Substitutions in an Antibody Fv against a DUF3168 Domain-Containing Protein

The target was a DUF3168 domain-containing protein from Verrucomicrobiaceae, and the binder was an antibody Fv, with H: marking its heavy chain, L: its light chain, and residues counted sequentially along each.

Target sequence: MDSIELLKWFVATVNAEGTLHELKGKIFPDVAQEGTDNPCLVYQLVSSVGEPTVDEGPARDGTLAYQIRIYGPSRKSANGLREAFRQKFEGMEPVAIGGGQIIEGSAWGELADTFDPGTKDYGALGVIEFHLRKR

Starting design, the first reference: VH: QVQLKQSGPGLVQPGGSLSITCTVSGFSRTGIEDHWVRQSPGKGLEWLGVIIQLNVVFYNTPFTSRLSINKDNSKSQVFFKMNSLQSNDTAIYYCAREVYKKNSIDVYWGQGTLVTVSA VL: DIQMTQSPVILSVSPGERVSFSCRASQSISKYVHWYQQRTNGSPRLLIKYAKTLESGIPSRFSGSGSGTDFTLSINSVESEDIADYYCQQDYKYPYTFGAGTKLELK

A model of the two together, with the target as the first chain:
Amino acid sequence: MDSIELLKWFVATVNAEGTLHELKGKIFPDVAQEGTDNPCLVYQLVSSVGEPTVDEGPARDGTLAYQIRIYGPSRKSANGLREAFRQKFEGMEPVAIGGGQIIEGSAWGELADTFDPGTKDYGALGVIEFHLRKR
Amino acid sequence: QVQLKQSGPGLVQPGGSLSITCTVSGFSRTGIEDHWVRQSPGKGLEWLGVIIQLNVVFYNTPFTSRLSINKDNSKSQVFFKMNSLQSNDTAIYYCAREVYKKNSIDVYWGQGTLVTVSA
Amino acid sequence: DIQMTQSPVILSVSPGERVSFSCRASQSISKYVHWYQQRTNGSPRLLIKYAKTLESGIPSRFSGSGSGTDFTLSINSVESEDIADYYCQQDYKYPYTFGAGTKLELK
């Protein structure tokens, strides 16, 4: 389950955050678009879990987890942006998004640092979970 | 190489609507944001809004209820529409394209469209 | 919203003089300020990006400095073609905001 309204909110939020300024216009699903310069952010859905209620029919609570890959021209750049991402998104307060949905909260987990010697990209990885509820 | 060419009307009745098309020629890479800015004698340069990835838009707060920004990537066009114009909306309206590069930014401006609101 | 305050409103100079334009942000914006020149009847022209980086094609007499809240544009030897309005603009957060401008004129 891939919520376009969550993704629109996500792109908007990263693009509007001053500590993530270097990622503006460079936030992509699955792989970076051809010709993209670093730094950039790539997101990929890795888990989608729905929790319907039996008492009220198909009302949906759900969790969406995305792998976040931040690439930078240096280890300092990539890891600095991953930390700024964590500061912005870990443990967030509830927020309304489109489609009658509320993000109730979020959880962040850091993953490995990576380096691609072919592209000379420094990667800083993590997973963000969003906990959703329809109103 | 990237060029922005604006169209749209020069004269609008009070309460009327303004539509401007910004046509982009040349090639652009990723990292694109398309902004609209106006300039008036009394207020200087005033940012109106932007369209970004996934066609997400941000509007400056005073304009949220009457401004619409859209784009058609197949025609390389960005569209600006503003409703309920009044005399204090008389200004030169610009489209501007930002292209975010490695540790840098390129910014391209349209030629501007003079919009006069008169009865 | 982040306010961008420019001073002075007008700079009057003779050709060959050094001038500086001041811009102050109402909160820290790191390096995320740009400087524009606008000549009479012209569109804004980018001069300096990210506080300090000279745009391609801009003469080397232009320079930028500053970080955080205080930023300066300088022309080390003013030429008659530099007569224009100069604006700072932040892109740290939406809405983008411009300073009110500084007019450079000849004595």
């Amino acid at each position: 389950m891939d919520s376009i309204e969550l993704l629109k909110w996500f792109v908007a939020t990263v693009n509007a955050e001053g500590t993530l300024h270097e990622l503006k216009g460079k936030i992509f699903p699955d792989v970076a678009q051809e010709g993209t310069d670093n730094p950039c952010l790539v997101y990929q859905l890795v888990s989608s879990v729905g929790e319907p209620t039996v008492d009220e029919g198909p009302a949906r609570d759900g969790t969406l987890a995305y792998q976040i890959r931040i690439y930078g021209p240096s280890r300092k750049s990539a890891n600095g942006l991953r930390e700024a991402f964590r500061q912005k998104f870990e443990g967030m307060e509830p927020v309304a998004i489109g489609g009658g949905q509320i993000i109730e909260g979020s959880a962040w987990g850091e993953l490995a640092d990576t380096f691609d010697p072919g592209t000379k990209d420094y990667g800083a990885l993590g997973v963000i979970e969003f906990h959703l509820r329809k109103r | 190489q990237v060029q922005l060419k604006q169209s749209g009307p020069g004269l609008v009745q009070p309460g009327g609507s303004l539509s401007i098309t910004c046509t982009v020629s040349g090639f652009s890479r990723t990292g694109i944001e398309d902004h609209w800015v106006r300039q008036s004698p009394g207020k200087g340069l005033e940012w109106l809004g932007v369209i970004i990835q996934l066609n997400v838009v941000f509007y400056n707060t005073p304009f949220t209820s009457r401004l619409s920004i859209n784009k058609d990537n197949s025609k390389s066009q960005v569209f600006f529409k503003m409703n309920s114009l009044q005399s204090n909306d008389t200004a030169i309206y610009y489209c501007a394209r930002e292209v975010y590069k490695k540790n840098s930014i390129d910014v391209y401006w349209g030629q501007g469209t003079l919009v006069t609101v008169s009865a | 919203d982040i306010q961008m305050t420019q001073s002075p409103v007008i700079l009057s100079v003779s050709p060959g003089e050094r001038v500086s334009f001041s811009c102050r942000a109402s909160q820290s914006i790191s390096k995320y300020v740009h400087w524009y020149q606008q000549r009479t009847n012209g569109s804004p022209r980018l001069l300096i990006k990210y506080a300090k980086t000279l745009e391609s094609g801009i003469p080397s007499r232009f320079s930028g400095s500053g970080s955080g809240t205080d930023f300066t544009l300088s022309i080390n030897s003013v030429e008659s073609e530099d007569i224009a309005d100069y604006y700072c603009q932040q892109d740290y957060k939406y809405p983008y905001t411009f300073g009110a401008g500084t007019k450079l004129e000849l004595k």

The structures were computed, and so was every effect on binding, judged from how a structure prediction model scored the interface; nothing here was measured.

1. The first variant carried H:Ser104→Thr/L:Tyr32→Pro. H:Ser104, in CDR-H3, had no steady contact with the target, while L:Tyr32, in CDR-L1, lay against the target's His21. The variant ranked far lower than the reference, which stayed in place. L:Pro32 still met His21, but across the interface H:Gly31 lost its backbone-to-backbone hydrogen bond with the target's Gly25, and H:Gln53 lost its hold on Gly25 and on the backbone of Lys26. Proline offers no aromatic ring to a histidine, which may be part of the reason, though the two substitutions were not separated.

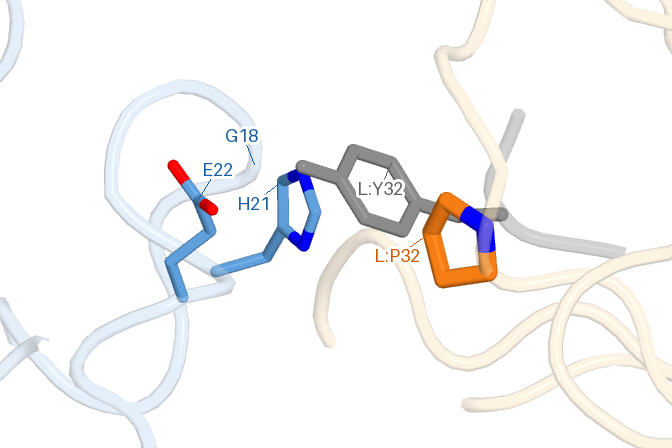
Close-up of L:Tyr32→Pro near the target's Gly18, His21 and Glu22, with the old side chain in gray, the new one in orange and the target's residues in blue. In every panel, a dashed line is a polar contact in that particular model; the discussion ignores those that don't recur across predictions.

2. Next came H:Val56→Ile/L:Lys93→Gly. H:Val56, in CDR-H2, rested on the target's Lys8 and Ala12; L:Lys93, in CDR-L3, only grazed Ala16 and Gly18. This time the modelled interface improved, and both substitutions entered the reference. H:Ile56 kept its two neighbors and added the target's Val11, while L:Gly93 still grazed Ala16. H:Gln53 shifted toward Val11, giving up some contacts with Gly25, Lys26 and Ile27. The likely benefit at H:56 was a slightly larger nonpolar side chain on a partly nonpolar helix face, but the light-chain change may have contributed.

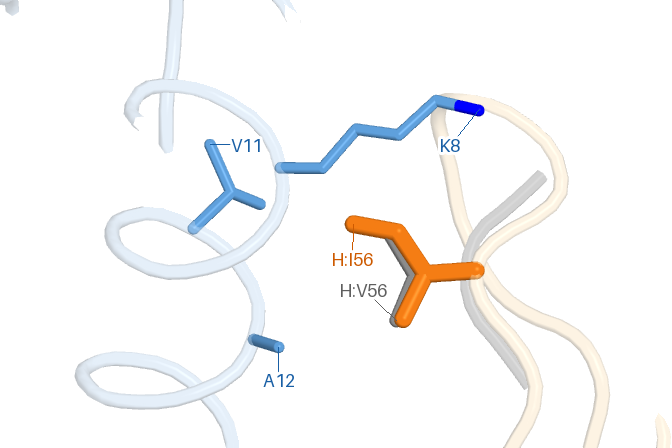
Close-up of H:Val56→Ile with the target's Lys8, Val11 and Ala12.

3. Two CDR-H3 positions changed in H:Glu98→Met/H:Lys101→Arg. H:Glu98 had no steady target contact, and H:Lys101 made only a slight one, with the target's Lys26. The variant was a better predicted binder and became the reference, with both substitutions kept. H:Met98 remained without a steady contact, but H:Arg101 now formed a salt bridge with the target's Asp37, as did H:Arg29. H:Gln53 also recovered Gly25 and the backbone of Lys26. Pairing positive arginine with negative aspartate is a plausible source of the gain, although H:Met98 arrived at the same time.

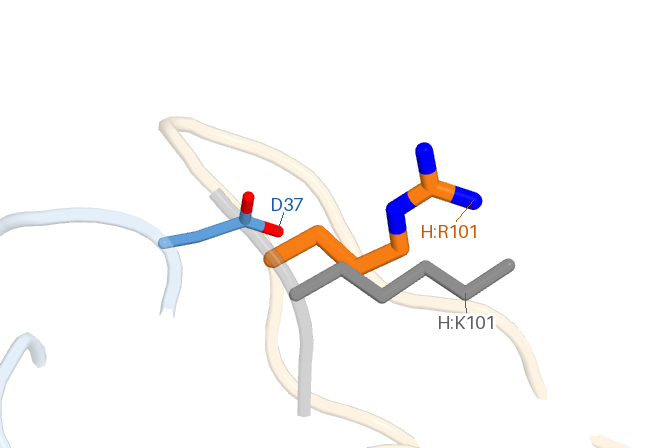
Close-up of H:Lys101→Arg with the target's Asp37.

4. L:Tyr32→Pro returned, now in L:Tyr32→Pro/L:Glu55→Asp. In this reference L:Tyr32 both lay against the target's His21 and hydrogen-bonded to Glu22; L:Glu55, in CDR-L2, had no steady contact. The variant ranked lower, so neither substitution was kept. L:Pro32 retained the His21 contact but not the hydrogen bond to Glu22, and L:Asp55 still touched nothing steadily. Proline has neither the ring nor the hydroxyl of tyrosine, a loss that probably mattered here.

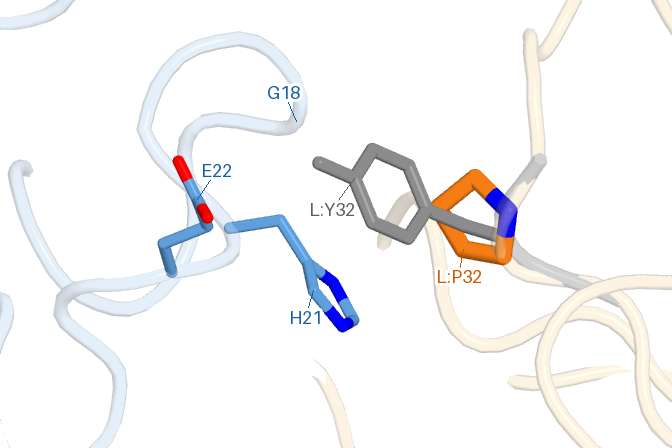
Close-up of L:Tyr32→Pro with the target's Gly18, His21 and Glu22.

5. The variant H:Ile32→Val/H:Lys102→Gly trimmed two heavy-chain side chains. H:Ile32, in CDR-H1, had no steady contact, and H:Lys102, in CDR-H3, sat against the target's Pro73. The prediction came out about level, and the reference was left unchanged. H:Val32 gained a light touch on the target's Gly25; H:Gly102 left Pro73 and made only faint contacts with Lys26, Asp37, Asn38 and Pro39. The lysine's contact with Pro73 was perhaps worth little, unless the valine made up for its loss.

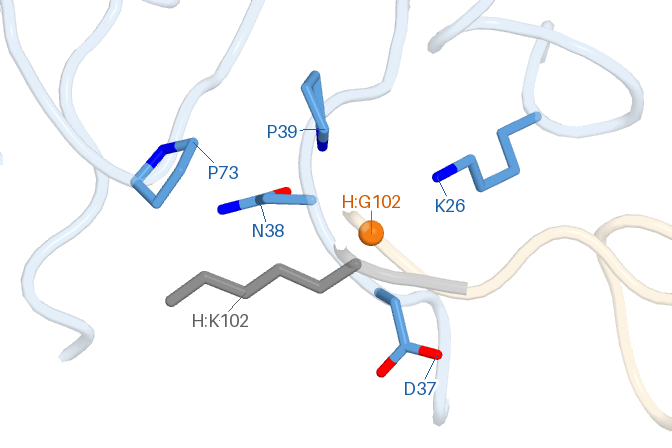
Close-up of H:Lys102→Gly with the target's Lys26, Asp37, Asn38, Pro39 and Pro73.

6. Two aromatic residues went in with H:Phe58→Tyr/L:Gly93→Phe. H:Phe58, in CDR-H2, was seated on the target's Ala12 and Ala16, and L:Gly93 merely brushed Ala16. The variant proved a poorer predicted binder, and the reference stood. L:Phe93 found new contacts with the target's Glu17 and Gly18, yet H:Tyr58 lost its steady contacts altogether. Elsewhere the H:Arg29 salt bridge to Asp37 and the H:Glu33 hydrogen bond to Asn15 disappeared. Tyrosine's added hydroxyl may suit the two alanines less well than plain phenylalanine, but bulk at L:93 could equally have disturbed the fit.

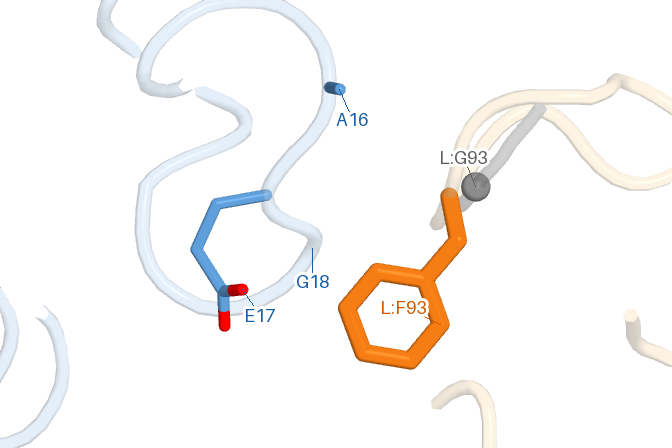
Close-up of L:Gly93→Phe with the target's Ala16, Glu17 and Gly18.

7. Three loops changed together in H:Thr30→Leu/H:Ile52→Val/L:Tyr92→Glu. H:Thr30, in CDR-H1, contacted the target's Phe28 and Gln33; H:Ile52, in CDR-H2, contacted Asn15; L:Tyr92, in CDR-L3, contacted Gly18. The variant ranked far lower, and none of the three was adopted. The model could not place it reliably on the target, so there are no new contacts to interpret. Swapping an aromatic ring for a charge at L:92 was the most drastic chemical change, but the blame cannot be assigned.

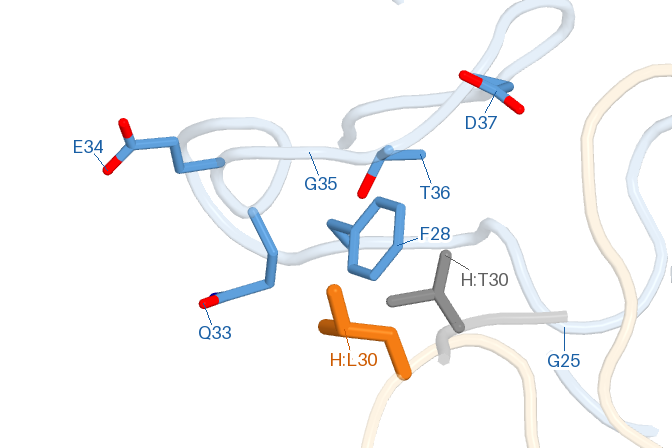
Close-up of H:Thr30→Leu with the target's Gly25, Phe28, Gln33, Glu34, Gly35, Thr36 and Asp37.

8. Another triple followed, H:Gly31→Ala/H:Gln53→Pro/L:Tyr50→Leu. H:Gly31 shared a backbone-to-backbone hydrogen bond with the target's Gly25. H:Gln53, in CDR-H2, touched Val11 and Gly25, and its side chain hydrogen-bonded to the backbones of Lys26 and Ile27. L:Tyr50, in CDR-L2, covered His21. The modelled interface deteriorated severely, and the reference held. Again no trustworthy placement emerged. Proline cannot supply the side-chain hydrogen bonds of glutamine, which offers one possible reason among three substitutions.

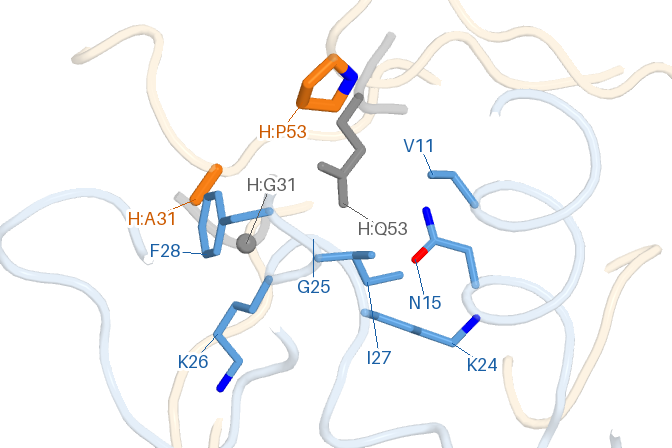
Close-up of H:Gln53→Pro and H:Gly31→Ala with the target's Val11, Asn15, Lys24, Gly25, Lys26, Ile27 and Phe28.

9. The variant H:Glu33→Gln/L:Tyr32→Pro removed a charge from CDR-H1 and brought back the CDR-L1 proline. H:Glu33 hydrogen-bonded to the target's Asn15 and formed a salt bridge with Lys24; L:Tyr32 met His21 and Glu22 as before. Its predicted rank fell far below the reference, which did not change. H:Gln33 preserved the bond to Asn15 but, being neutral, could not keep the salt bridge. L:Pro32 again touched only His21, and H:Gln53 lost Gly25 and the Lys26 backbone. The missing charge is a reasonable suspect, with the proline as a second one.

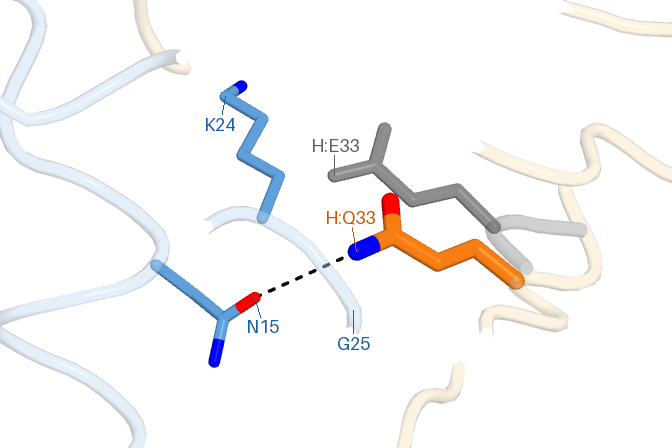
Close-up of H:Glu33→Gln with the target's Asn15, Lys24 and Gly25.

10. H:Lys102→Gly came back in new company, as H:Lys102→Gly/L:Lys52→Ser/L:Tyr96→Asp. H:Lys102 contacted the target's Pro73, L:Lys52 in CDR-L2 had no steady contact, and L:Tyr96 in CDR-L3 hydrogen-bonded to Lys24. The variant was a better predicted binder, and all three substitutions passed into the reference. None of the new residues made a steady contact. Instead, neighbors rearranged: H:Gln53 bonded to the target's Asn15, L:Tyr50 to His21 and L:Tyr94 to Lys24, while H:Glu33 and L:Tyr94 gave up their bonds to Asn15 and L:Asp91 gave up its side-chain bond to His21. Contacts were mostly exchanged, so they do not clearly explain the gain.

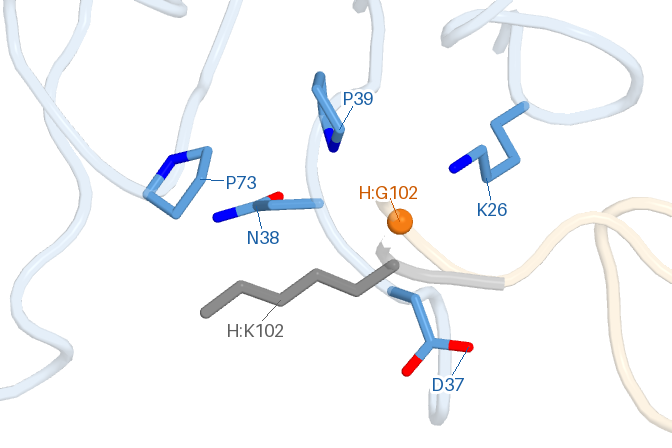
Close-up of H:Lys102→Gly with the target's Lys26, Asp37, Asn38, Pro39 and Pro73.

11. H:Leu54→Met/L:Tyr94→Phe made two conservative changes. H:Leu54, in CDR-H2, leaned on the target's Val11, and L:Tyr94, in CDR-L3, covered Ala16 and hydrogen-bonded to Lys24. The variant ranked neither higher nor lower to any meaningful degree, and the reference was retained. H:Met54 reached Lys8 as well as Val11; L:Phe94 kept Ala16 but lost the bond to Lys24. The ring at L:94 may count for more than its hydroxyl, unless the methionine offset that loss.

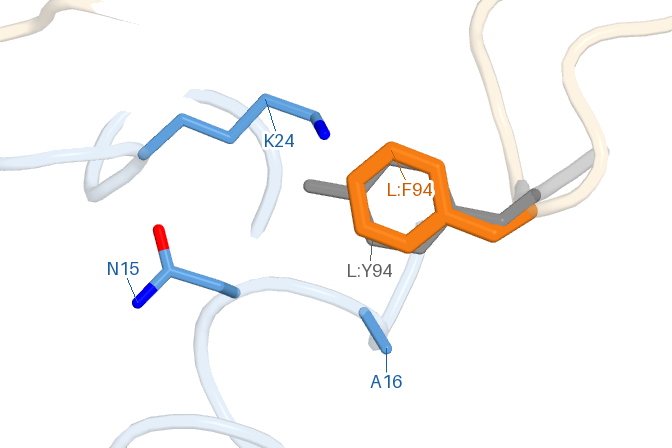
Close-up of L:Tyr94→Phe with the target's Asn15, Ala16 and Lys24.

12. Both of the heavy chain's salt bridges were altered by H:Glu33→Trp/H:Arg101→Lys. H:Glu33 was paired with the target's Lys24, and H:Arg101 with Asp37. The result was a much poorer predicted binder, and the reference kept both original residues. H:Trp33 lay on the target's Asn15 and Lys24, and H:Lys101 only skimmed Asp37. L:Asp91 picked up a salt bridge to Lys24, but H:Thr30 lost Phe28 and Thr36, and H:Gly31 lost its bond to Gly25. A bulky neutral tryptophan probably cannot stand in for a compact acid beside a lysine.

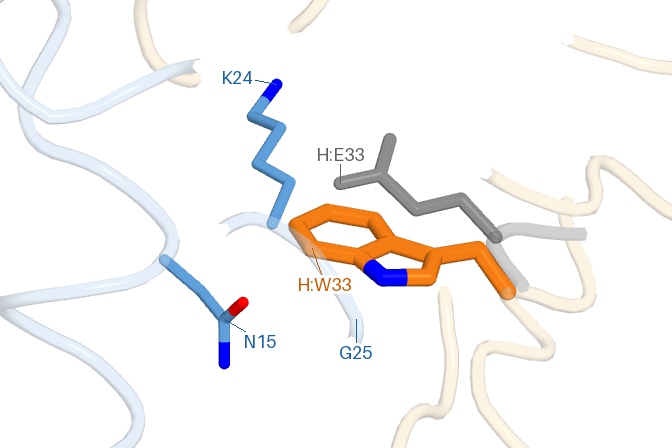
Close-up of H:Glu33→Trp with the target's Asn15, Lys24 and Gly25.

13. The next variant was H:Gln53→Leu/H:Tyr100→Asn/H:Asn103→Asp. H:Gln53 by now touched the target's Val11, Gly25 and Ile27, with side-chain hydrogen bonds to Asn15 and to the backbones of Lys26 and Ile27. H:Tyr100, in CDR-H3, covered His21 and Lys24, and H:Asn103 just reached Glu22. The modelled interface was far worse, so the reference was unaffected. H:Leu53 held on to Val11 alone, H:Asn100 bonded to the backbone of Lys24, and H:Asp103 lost its faint contact. Leucine cannot form side-chain hydrogen bonds, a likely cost here, though the lost tyrosine ring may have added to it.

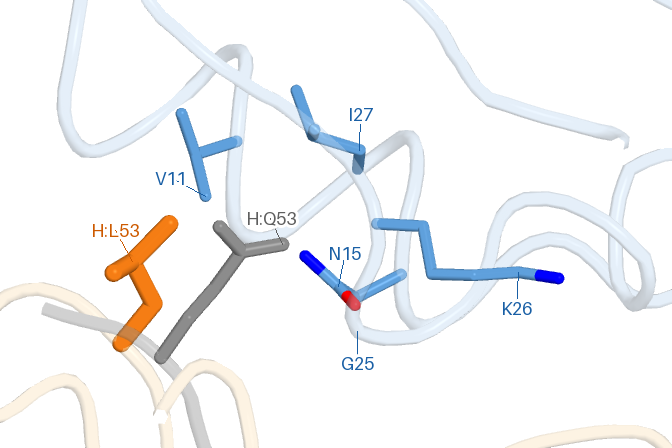
Close-up of H:Gln53→Leu with the target's Val11, Asn15, Gly25, Lys26 and Ile27.

14. In H:Arg29→Tyr/L:Tyr50→Phe, H:Arg29 of CDR-H1 had only slight contact with the target's Gly35 and Asp37, whereas L:Tyr50 both covered and hydrogen-bonded to His21. The prediction barely moved, and the reference remained. H:Tyr29 had no steady contact, and L:Phe50 still covered His21. L:Asp91 took up a side-chain bond to that histidine, while H:Arg101 lost its salt bridge to Asp37. The retained aromatic ring, together with the new bond from L:Asp91, may have compensated for the missing hydroxyl.

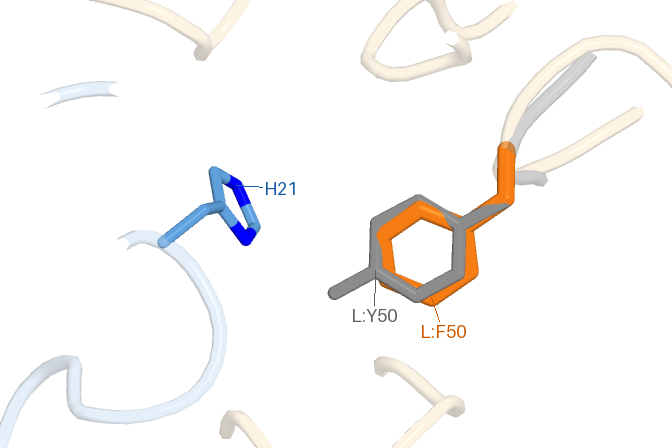
Close-up of L:Tyr50→Phe with the target's His21.

15. Three contacting side chains were cut back in H:Thr30→Ser/H:Arg101→Gln/L:Tyr94→Gly. H:Thr30 touched the target's Phe28 and Gln33 and hydrogen-bonded to Thr36, H:Arg101 paired with Asp37, and L:Tyr94 met Ala16 and Lys24. The variant ranked far lower, and the reference persisted. All three replacements made only weak contacts, and H:Gln53 lost its bonds to Asn15 and the Lys26 backbone. Less bulk, one charge fewer and no ring at L:94 all point the same way, but their shares cannot be separated.

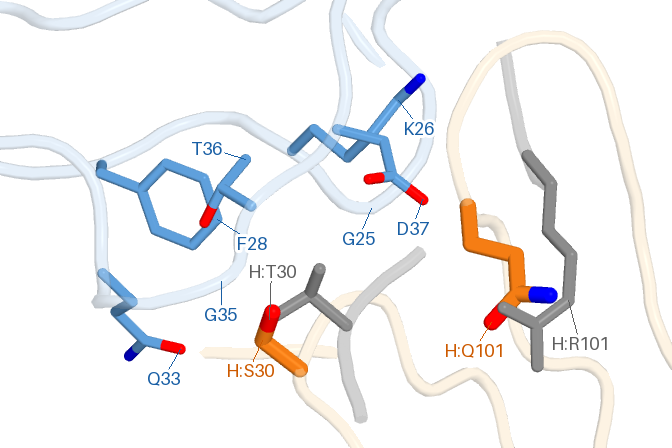
Close-up of H:Thr30→Ser and H:Arg101→Gln with the target's Gly25, Lys26, Phe28, Gln33, Gly35, Thr36 and Asp37.

16. H:Arg29→Val/L:Tyr94→Asn revisited two positions. H:Arg29 still had only slight contact with the target's Gly35 and Asp37, and L:Tyr94 still covered Ala16 and bonded to Lys24. Again the drop in predicted rank was large, and the reference was not replaced. H:Val29 made no steady contact, L:Asn94 just grazed Ala16, and the salt bridge from H:Arg101 to Asp37 was lost. Because asparagine is small and has no aromatic ring, L:94 is the likelier source of the trouble.

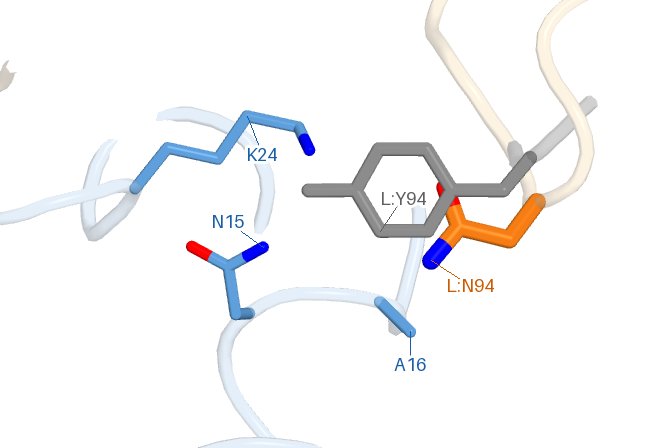
Close-up of L:Tyr94→Asn with the target's Asn15, Ala16 and Lys24.

17. The variant H:Ile32→Tyr/H:Ile56→Leu/H:Tyr100→Trp altered all three heavy-chain loops. H:Ile32 lightly touched the target's Gly25, H:Ile56 rested on Lys8, Val11 and Ala12, and H:Tyr100 covered His21 and Lys24. It was a far poorer predicted binder, and the reference survived intact. The model gave no dependable placement, so contacts cannot explain the fall. Added bulk at H:32 and H:100 may have been hard to accommodate, but that is only a guess.

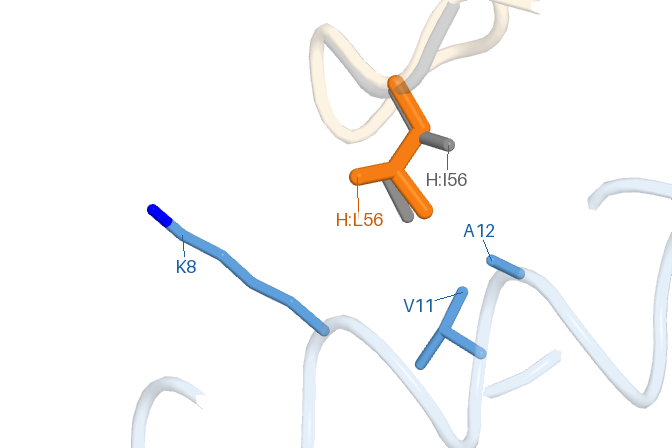
Close-up of H:Ile56→Leu, with the variant laid onto the earlier design's pose, and the target's Lys8, Val11 and Ala12.

That was the last variant. The best design overall was therefore the one from the tenth trial, carrying H:Val56→Ile, H:Glu98→Met, H:Lys101→Arg, H:Lys102→Gly, L:Lys52→Ser, L:Lys93→Gly and L:Tyr96→Asp. It ranked far higher than the starting design, and the model placed its interface with confidence.

Final design: VH: QVQLKQSGPGLVQPGGSLSITCTVSGFSRTGIEDHWVRQSPGKGLEWLGVIIQLNIVFYNTPFTSRLSINKDNSKSQVFFKMNSLQSNDTAIYYCARMVYRGNSIDVYWGQGTLVTVSA VL: DIQMTQSPVILSVSPGERVSFSCRASQSISKYVHWYQQRTNGSPRLLIKYASTLESGIPSRFSGSGSGTDFTLSINSVESEDIADYYCQQDYGYPDTFGAGTKLELK

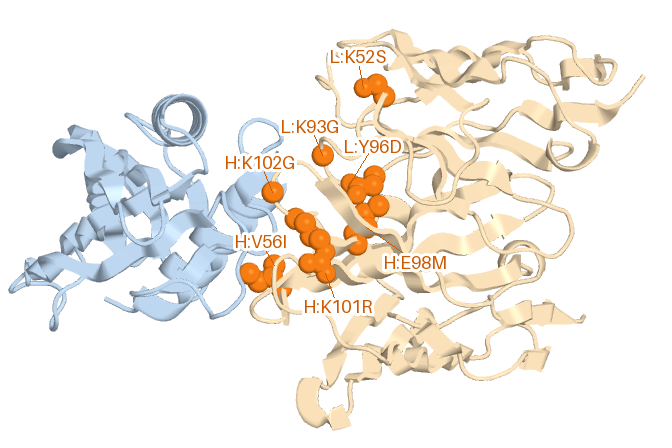
The whole final complex, with the target in pale blue, the binder in pale orange and the side chains that differ from the start as orange spheres.

What did this target want from a binder? The predictions favored nonpolar side chains from CDR-H2 against the helix: isoleucine at H:56 over Lys8, Val11 and Ala12, and phenylalanine at H:58 over Ala12 and Ala16. Beside them, H:53 appeared to need a side chain that can hydrogen-bond, since the variants with proline or leucine there fell far behind. Around the target's His21, Ala16 and Lys24, aromatic residues were favored at L:32, L:50, L:94 and H:100. Phenylalanine appeared to serve at L:50 and L:94, whereas proline at L:32 accompanied a lower rank every time.

Charge mattered as well. An acid at H:33 suited the target's Lys24, and arginine at H:101 suited Asp37, although one variant held its rank without that second salt bridge. H:Thr30 also seemed worth keeping. H:102 tolerated glycine, and H:29 tolerated tyrosine. The predictions advised against small residues at L:94, proline at L:32 and loss of the acid at H:33. Since every variant combined substitutions, these remain leanings to be tested one at a time.